# Fitting an antibody to a sulfur carrier protein

How do you grip a surface that mixes oily side chains with charges and exposed backbone? Nonpolar groups favor close packing, while polar groups need partners to replace the water they lose. This site on the molybdopterin synthase sulfur carrier subunit from Gammaproteobacteria poses both problems at once.

Target sequence: MIKVLFFARVRDQVGCNELEVELPDTVSNVGAFTDLLKSRNQACRDALSNPNILVAVNQEMASSQTTVEDGDEIAYFPPVTGG

Starting antibody Fv: VH: QVQLVQSGAEVKKPGSSVKVSCKASGYSIRDSLMEWVRQAPGQGLEWMGIIFHLYRQIDYNQRFKGRVTITADESTSTAYMELSSLRSEDTAVYYCARAKYEYFYISDLWGQGTLVTVSS VL: DIVMTQTPLSLSVTPGQPASISCRSSQSLRDGDLDRYLHWYLQKPGQSPQLLIYEVSNRASGVPDRFSGSGSGTDFTLKISRVEAEDVGVYYCMQFLQGPFTFGQGTKLEIK

Predicted complex (target, then binder):
Amino acid sequence: MIKVLFFARVRDQVGCNELEVELPDTVSNVGAFTDLLKSRNQACRDALSNPNILVAVNQEMASSQTTVEDGDEIAYFPPVTGG
Amino acid sequence: QVQLVQSGAEVKKPGSSVKVSCKASGYSIRDSLMEWVRQAPGQGLEWMGIIFHLYRQIDYNQRFKGRVTITADESTSTAYMELSSLRSEDTAVYYCARAKYEYFYISDLWGQGTLVTVSS
Amino acid sequence: DIVMTQTPLSLSVTPGQPASISCRSSQSLRDGDLDRYLHWYLQKPGQSPQLLIYEVSNRASGVPDRFSGSGSGTDFTLKISRVEAEDVGVYYCMQFLQGPFTFGQGTKLEIK
Repeated sequence: MIKVLFFARVRDQVGCNELEVELPDTVSNVGAFTDLLKSRNQACRDALSNPNILVAVNQEMASSQTTVEDGDEIAYFPPVTGG
Repeated sequence: QVQLVQSGAEVKKPGSSVKVSCKASGYSIRDSLMEWVRQAPGQGLEWMGIIFHLYRQIDYNQRFKGRVTITADESTSTAYMELSSLRSEDTAVYYCARAKYEYFYISDLWGQGTLVTVSS
Repeated sequence: DIVMTQTPLSLSVTPGQPASISCRSSQSLRDGDLDRYLHWYLQKPGQSPQLLIYEVSNRASGVPDRFSGSGSGTDFTLKISRVEAEDVGVYYCMQFLQGPFTFGQGTKLEIK
């Protein structure tokens, strides 16, 4: 299971502050995981398609290539003053 | 009890710097955001910047043109605001304010304020 | 920057009477269907500001129900149904839709 957190305008757009999501064996990085989230929900697709959204894995700023493993925490948020 | 306690009043010369501290008691600064707001005598509130310490995200009001630096020290649960190249118009009360983690940008706890007087 | 304009800037009210404070933004604070990016603060004499109303219409903890907020887009209102002596101070609206976050000029409320 991956714990997913949404902050600020991303939280507002998605409609919740957190999710738990099963990690498929085929998903191994942030880019693939973000695509998984987008495919599950229109609100997630709309929110996470903004190229200015920042992502962190286990509280470390991440890129699309950052490895994702079972039990990780992944957070999505805009720059702190909007975006 | 949960509170923000700021450092004491300061008197500064133009061109110098001031560093105001804001210690969080009863909670950890990694659990929320911290904003800095100032108020010149007899004037309204002016937002200076914000730090999201947990994710090391910081933003500033650009009207300060890089003179403001906001930092935090998790080990002491203390945030800092440093204002450099002080001018007489920087005379103000400087506040720190906590924004709750769950409610991004909701400043529900304020420090007592720190008067900084800039005079020659 | 988004400019927040409050009216009136000063208000003198007989205890027990209602009061209303207007806050207007220079651009819409709406994000899609969401009209939540405005807070109200009260600064009592000699005190730090305190949160009064968050996200347009939600009372902060401990705030009496005689305070209410409303509005959307560019026009927002704080109402006090029955002003009491403890309500004196300066009221500020603040937008948090985009940085830099900005306050209105403040409205000073006094007892007549």

The structures and outcomes here are computed predictions, plausible but untested by experiment. Numbering runs sequentially along each chain, without an antibody numbering scheme. Each step modifies the reference, meaning the best design so far, and is compared with it.

## Step 1: Heavy-chain Y101I and F104Y

Q: Is heavy-chain Y101I with F104Y beneficial, detrimental or neutral?

A: Beneficial, as modelled. Heavy-chain Ile101 rests against target Phe7, as the tyrosine did. Heavy-chain Phe104 touches only target Ala8, whereas Tyr104 also reaches Phe7, Pro78 and Val80. That broader coverage may outweigh light-chain Tyr37 leaving target Arg9, though neither substitution can be credited alone. Both carry forward.

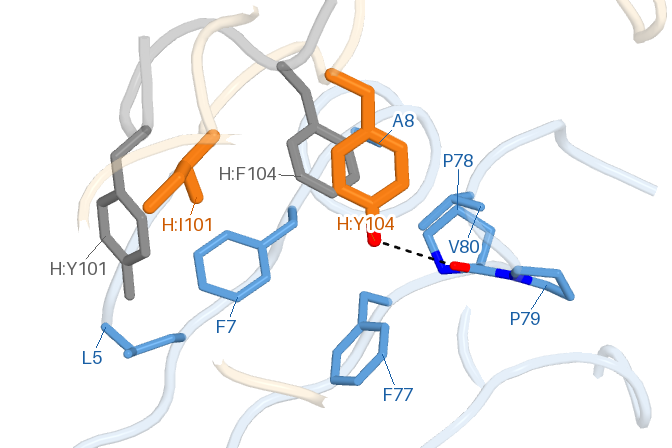
Heavy-chain Y101I and F104Y near target Phe7, Ala8, Pro78 and Val80, with old side chains gray, new ones orange and target residues blue. These views use one predicted model apiece and draw its polar contacts as dashes; the discussion ignores those that don't recur across predictions.

## Step 2: Heavy-chain L54H

Q: Is the heavy-chain L54H variant a stronger binder?

A: No, it is predicted to be weaker. Histidine keeps leucine's contact with target Gln59 and adds a hydrogen bond to its backbone. However, heavy-chain Phe52 leaves target Phe7, and light-chain Gly99 loses its backbone hydrogen bond with target Thr81. Those losses may exceed the local gain. Leucine stays.

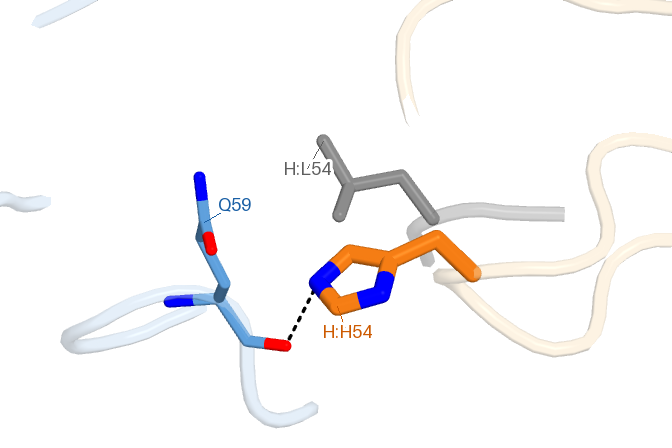
Heavy-chain L54H beside target Gln59.

## Step 3: Heavy-chain F52W

Q: Weaker or stronger: the binder with heavy-chain F52W?

A: Stronger, by prediction. Phenylalanine touches target Phe7 and Val80, and tryptophan extends to Phe77 as well. The larger ring seems to cover this nonpolar patch better, even though heavy-chain Tyr104 leaves target Phe7 and light-chain Tyr37 loses a hydrogen bond to target Asp12. Tryptophan joins the reference.

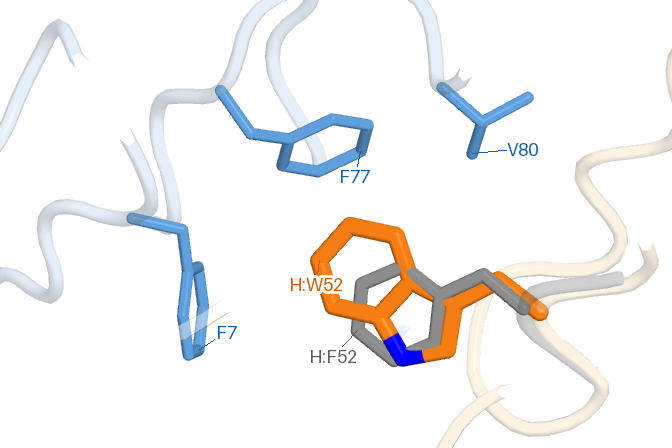
Heavy-chain F52W with target Phe7, Phe77 and Val80.

## Step 4: Heavy-chain I106P

Q: Does the heavy-chain I106P variant bind more or less strongly than the reference?

A: More strongly, in the model. Neither residue makes lasting contact with the target, but nearby heavy-chain Tyr104 gains a hydrogen bond to the backbone of target Arg9. Proline restricts backbone motion and may hold this loop, CDR-H3, in a useful shape. It is kept.

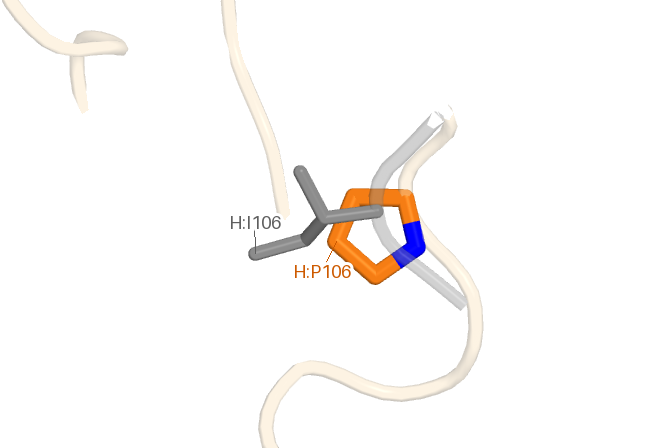
Heavy-chain I106P, with no target residue near enough to show.

## Step 5: Heavy-chain Y105I

Q: Quick question: does heavy-chain Y105I improve binding?

A: No, predicted binding falls. Tyrosine lies against target Val80, while isoleucine finds no stable partner. Heavy-chain Tyr104 also loses its hydrogen bonds to target Asp12 and the Arg9 backbone, suggesting that the ring helps position its neighbor. Tyrosine stays.

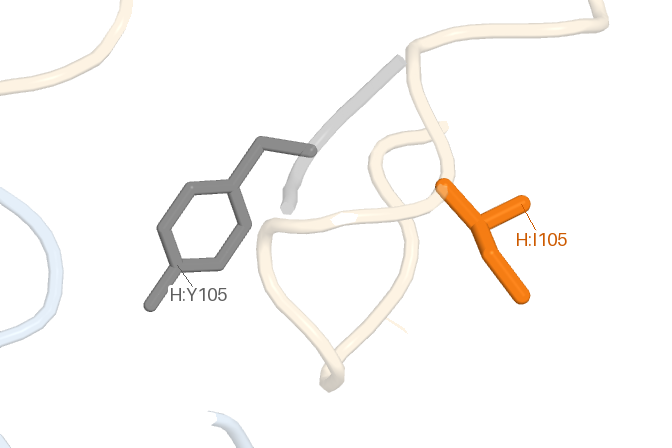
Heavy-chain Y105I, with the old binder overlaid on the new pose and no target residue in range.

## Step 6: Heavy-chain W52F

Q: Which label fits heavy-chain W52F: beneficial, detrimental or neutral?

A: Detrimental, with a large predicted loss. In the current reference, heavy-chain Trp52 contacts target Phe7 and Phe77. The restored phenylalanine touches only target Val80, which supports the idea that reaching the aromatic pair matters. Tryptophan remains.

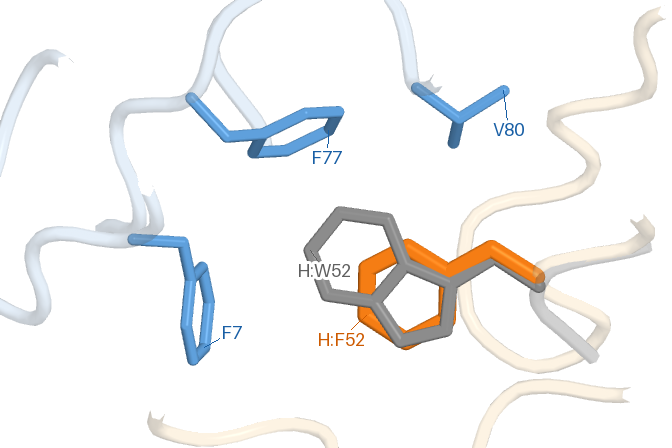
Heavy-chain W52F with target Phe7, Phe77 and Val80.

## Step 7: Heavy-chain Y55M

Q: Does heavy-chain Y55M give a stronger binder?

A: No, it is expected to be far weaker. Tyrosine nestles among target Phe7, Ala56, Gln59, Ala75 and Phe77. The methionine variant cannot be placed reliably, so its contacts are unknown. A flexible chain may be a poor replacement for a broad, rigid ring, and tyrosine is retained.

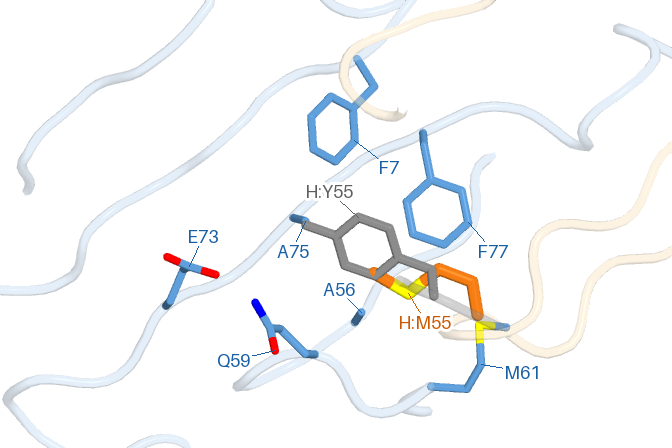
Heavy-chain Y55M with target Phe7, Ala56, Gln59, Ala75 and Phe77.

## Step 8: Heavy-chain R56Y

Q: Weaker or stronger with heavy-chain R56Y?

A: Weaker, as computed. Arginine hydrogen-bonds to the backbone of target Gln59, a residue that tyrosine only grazes. The long, flexible donor probably reaches where a stiff ring cannot. Arginine stays.

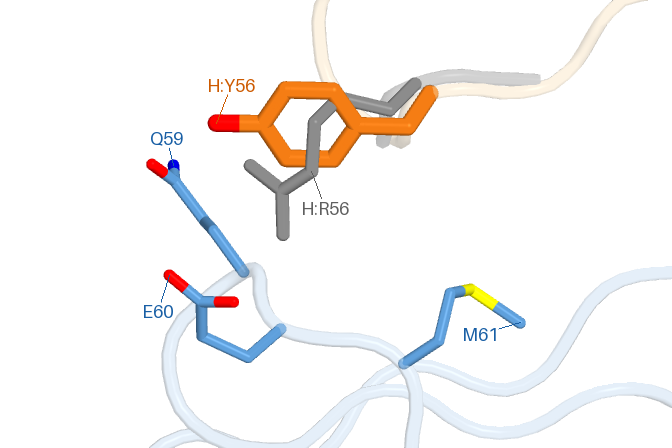
Heavy-chain R56Y beside target Gln59, Glu60 and Met61.

## Step 9: Light-chain G32L

Q: Is the light-chain G32L variant stronger or weaker than the reference?

A: It is predicted to be stronger. Glycine makes no consistent contact, while leucine leans on Arg9 and Gln13 in a target helix. Even polar side chains have carbon stems, which may give leucine a surface to cover. The substitution carries forward.

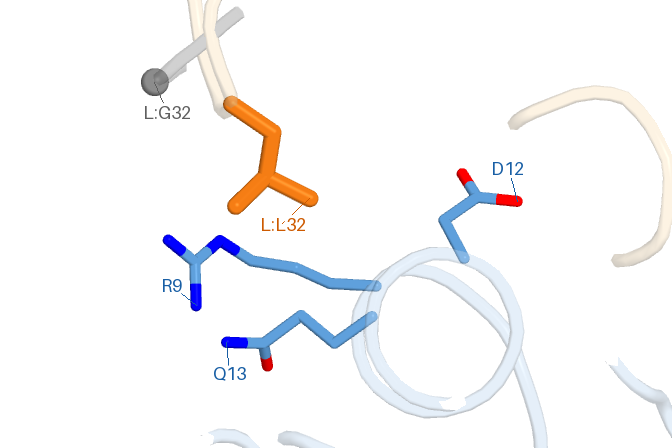
Light-chain G32L near target Arg9, Asp12 and Gln13, with the old binder overlaid on the new pose.

## Step 10: Light-chain F96A

Q: Does light-chain F96A help the antibody bind?

A: Yes, modelled binding goes up. Neither phenylalanine nor alanine steadily touches the target, so the contacts do not explain the gain. Alanine enters the reference.

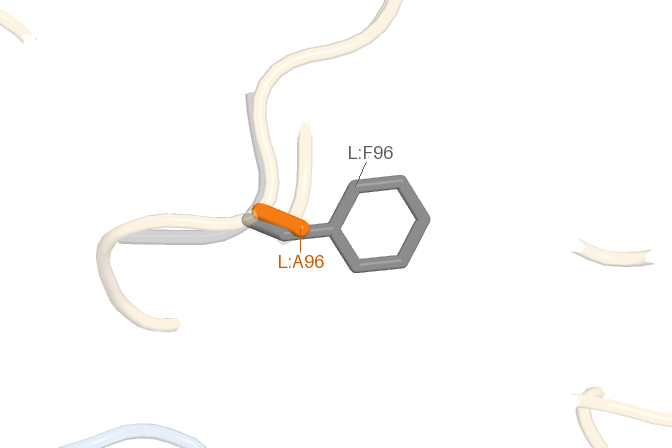
Light-chain F96A, with no target residue near enough to show.

## Step 11: Heavy-chain R30Q and light-chain D31N

Q: Beneficial, detrimental or neutral: heavy-chain R30Q with light-chain D31N?

A: Detrimental, by prediction. Heavy-chain Arg30 hydrogen-bonds to target Gln59, and glutamine loses that contact. Light-chain Asp31 packs against target Arg9 and forms a salt bridge with it, whereas neutral asparagine only brushes target Arg9 and Gly83. Either loss could be responsible, and neither substitution is kept.

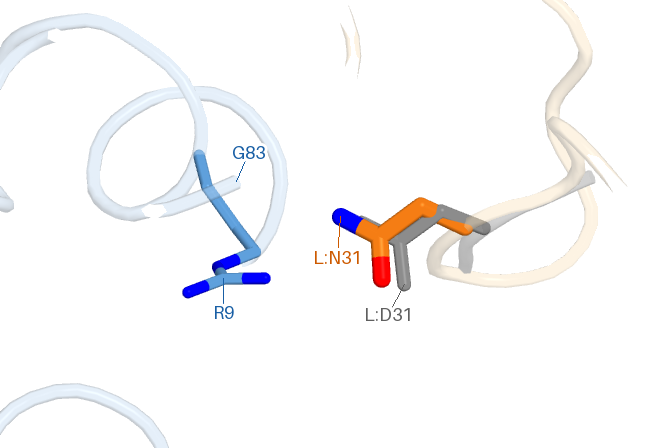
Light-chain D31N with target Arg9 and Gly83.

## Step 12: Heavy-chain L54H and light-chain L32Y

Q: Is the variant with heavy-chain L54H and light-chain L32Y a stronger binder?

A: No, it is predicted to be much weaker. Histidine adds a hydrogen bond to target Gln59, but heavy-chain Arg56 loses its bond to that residue's backbone, and heavy-chain Tyr55 leaves target Phe7 and Ala75. Light-chain Tyr32 retains target Arg9 and Gln13 but drops the Asp12 contact that leucine now makes. L54H already hurts in step 2, though its share here is unclear. Both leucines stay.

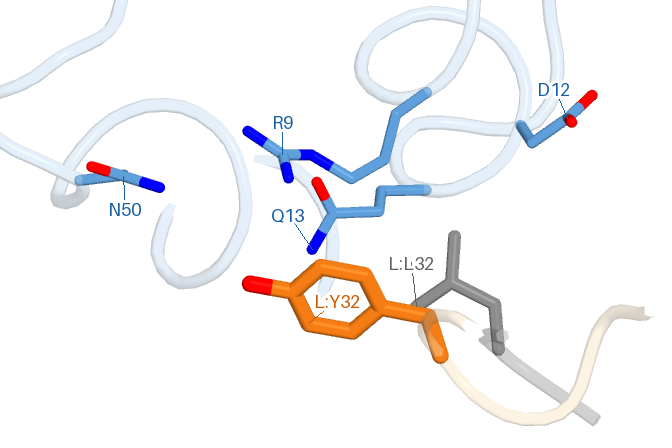
Light-chain L32Y with target Arg9, Asp12, Gln13 and Asn50.

## Step 13: Light-chain G99T

Q: Weaker or stronger: the binder with light-chain G99T?

A: Weaker, in the model. Threonine preserves glycine's backbone hydrogen bond with target Thr81, adding packing and another hydrogen bond there. Meanwhile, heavy-chain Asp59 loses its hydrogen bond to target Thr81, and heavy-chain Tyr105 loses both packing and hydrogen bonding with target Val80. The added bulk may nudge this target loop away from its other partners. Glycine remains.

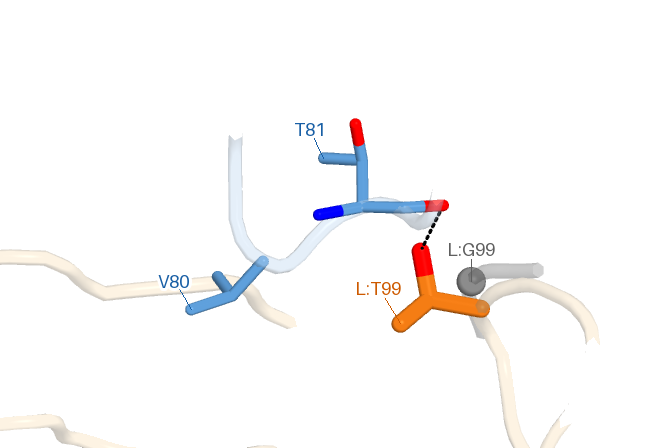
Light-chain G99T beside target Val80 and Thr81.

## Step 14: Heavy-chain D59S and light-chain R36K

Q: With heavy-chain D59S and light-chain R36K, is binding stronger or weaker than the reference's?

A: Neither: predicted binding is about on par. Serine still touches target Thr81 but lacks aspartate's hydrogen bond, and heavy-chain Ile101 leaves target Ala8. Lysine, like arginine, forms a salt bridge with target Asp12 while sitting near the like charge of target Arg11. The effects may be small or may cancel. The reference is unchanged.

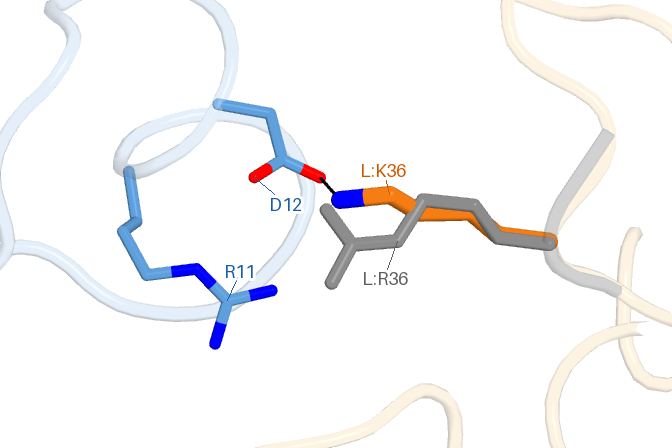
Light-chain R36K with target Arg11 and Asp12.

## Step 15: Light-chain L34I

Q: Quick question: does light-chain L34I improve binding?

A: No, computed binding stays about the same. Leucine only skims target Asp12 and isoleucine has no lasting contact, so little seems to be at stake. Leucine stays.

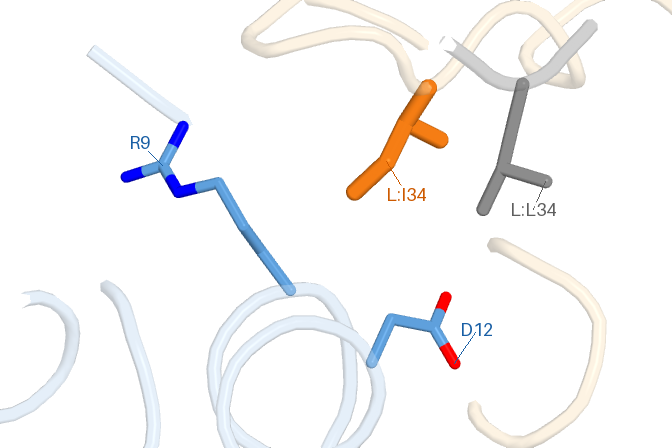
Light-chain L34I near target Arg9 and Asp12.

## Step 16: Heavy-chain W52M

Q: Is heavy-chain W52M beneficial, detrimental or neutral?

A: Strongly detrimental, as modelled. Methionine keeps tryptophan's contacts with target Phe77 and Val80 but loses Phe7, and the binder shifts. Heavy-chain Tyr55 trades target Phe7, Gln59 and Ala75 for Met61. Heavy-chain Ile101 and Glu102 pick up target Phe77 and Phe7, respectively, apparently without compensating. Tryptophan, which may anchor the pose, is retained.

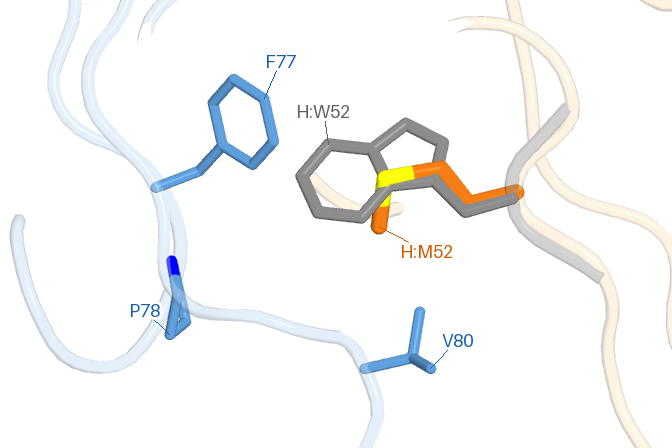
Heavy-chain W52M near target Phe77, Pro78 and Val80, with the old binder overlaid on the new pose.

## Step 17: Light-chain L34D

Q: Is the light-chain L34D variant a stronger binder?

A: No, it is expected to bind about as well. Leucine's glancing contact with target Asp12 disappears, and aspartate finds no steady partner. As with isoleucine, this position seems too peripheral to matter much. The reference stands.

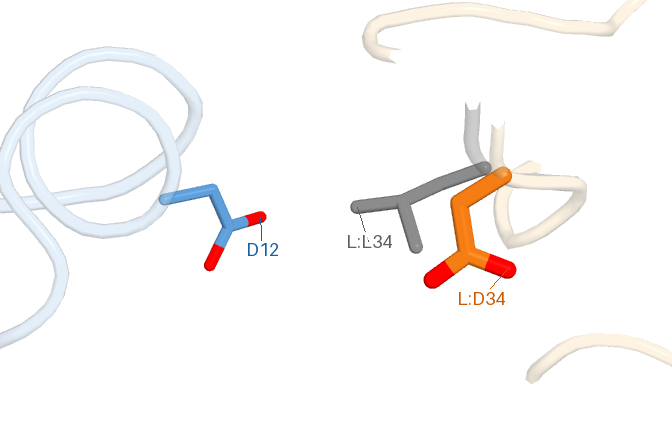
Light-chain L34D near target Asp12.

## What this target wants

The best design is the one from step 10, carrying heavy-chain F52W, Y101I, F104Y and I106P with light-chain G32L and F96A. It is predicted to bind far better than the start, with a confidently modelled interface.

Final sequence: VH: QVQLVQSGAEVKKPGSSVKVSCKASGYSIRDSLMEWVRQAPGQGLEWMGIIWHLYRQIDYNQRFKGRVTITADESTSTAYMELSSLRSEDTAVYYCARAKIEYYYPSDLWGQGTLVTVSS VL: DIVMTQTPLSLSVTPGQPASISCRSSQSLRDLDLDRYLHWYLQKPGQSPQLLIYEVSNRASGVPDRFSGSGSGTDFTLKISRVEAEDVGVYYCMQALQGPFTFGQGTKLEIK

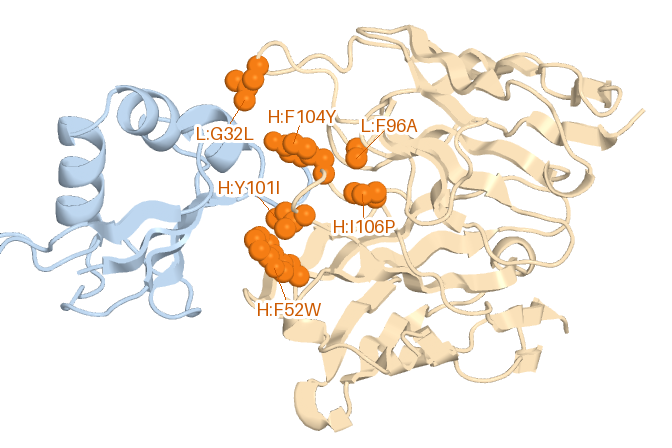
The final complex, with the target pale blue, the binder pale orange and side chains that differ from the start as orange spheres.

Above all, the predictions favor large aromatic rings over target Phe7 and Phe77, supplied by heavy-chain Trp52 and Tyr55. They also favor heavy-chain Tyr105 against target Val80, with proline next in the loop. Heavy-chain Ile101 and Tyr104, supported only as a pair, cover target Phe7 through Arg9.

Around that core, the models prefer a long hydrogen-bond donor, heavy-chain Arg56, at the backbone of target Gln59, and nonpolar light-chain Leu32 against the helix. Charged heavy-chain Arg30 and light-chain Asp31 are jointly preferred to neutral amides. Small light-chain Ala96 is favored for unclear reasons, while light-chain position 34 tolerates both replacements tried.

The predictions argue against shrinking the central rings, putting histidine at heavy-chain position 54, or replacing light-chain Gly99 with threonine. In those last two cases, a new hydrogen bond comes with lost contacts elsewhere, so judge each substitution across the whole interface.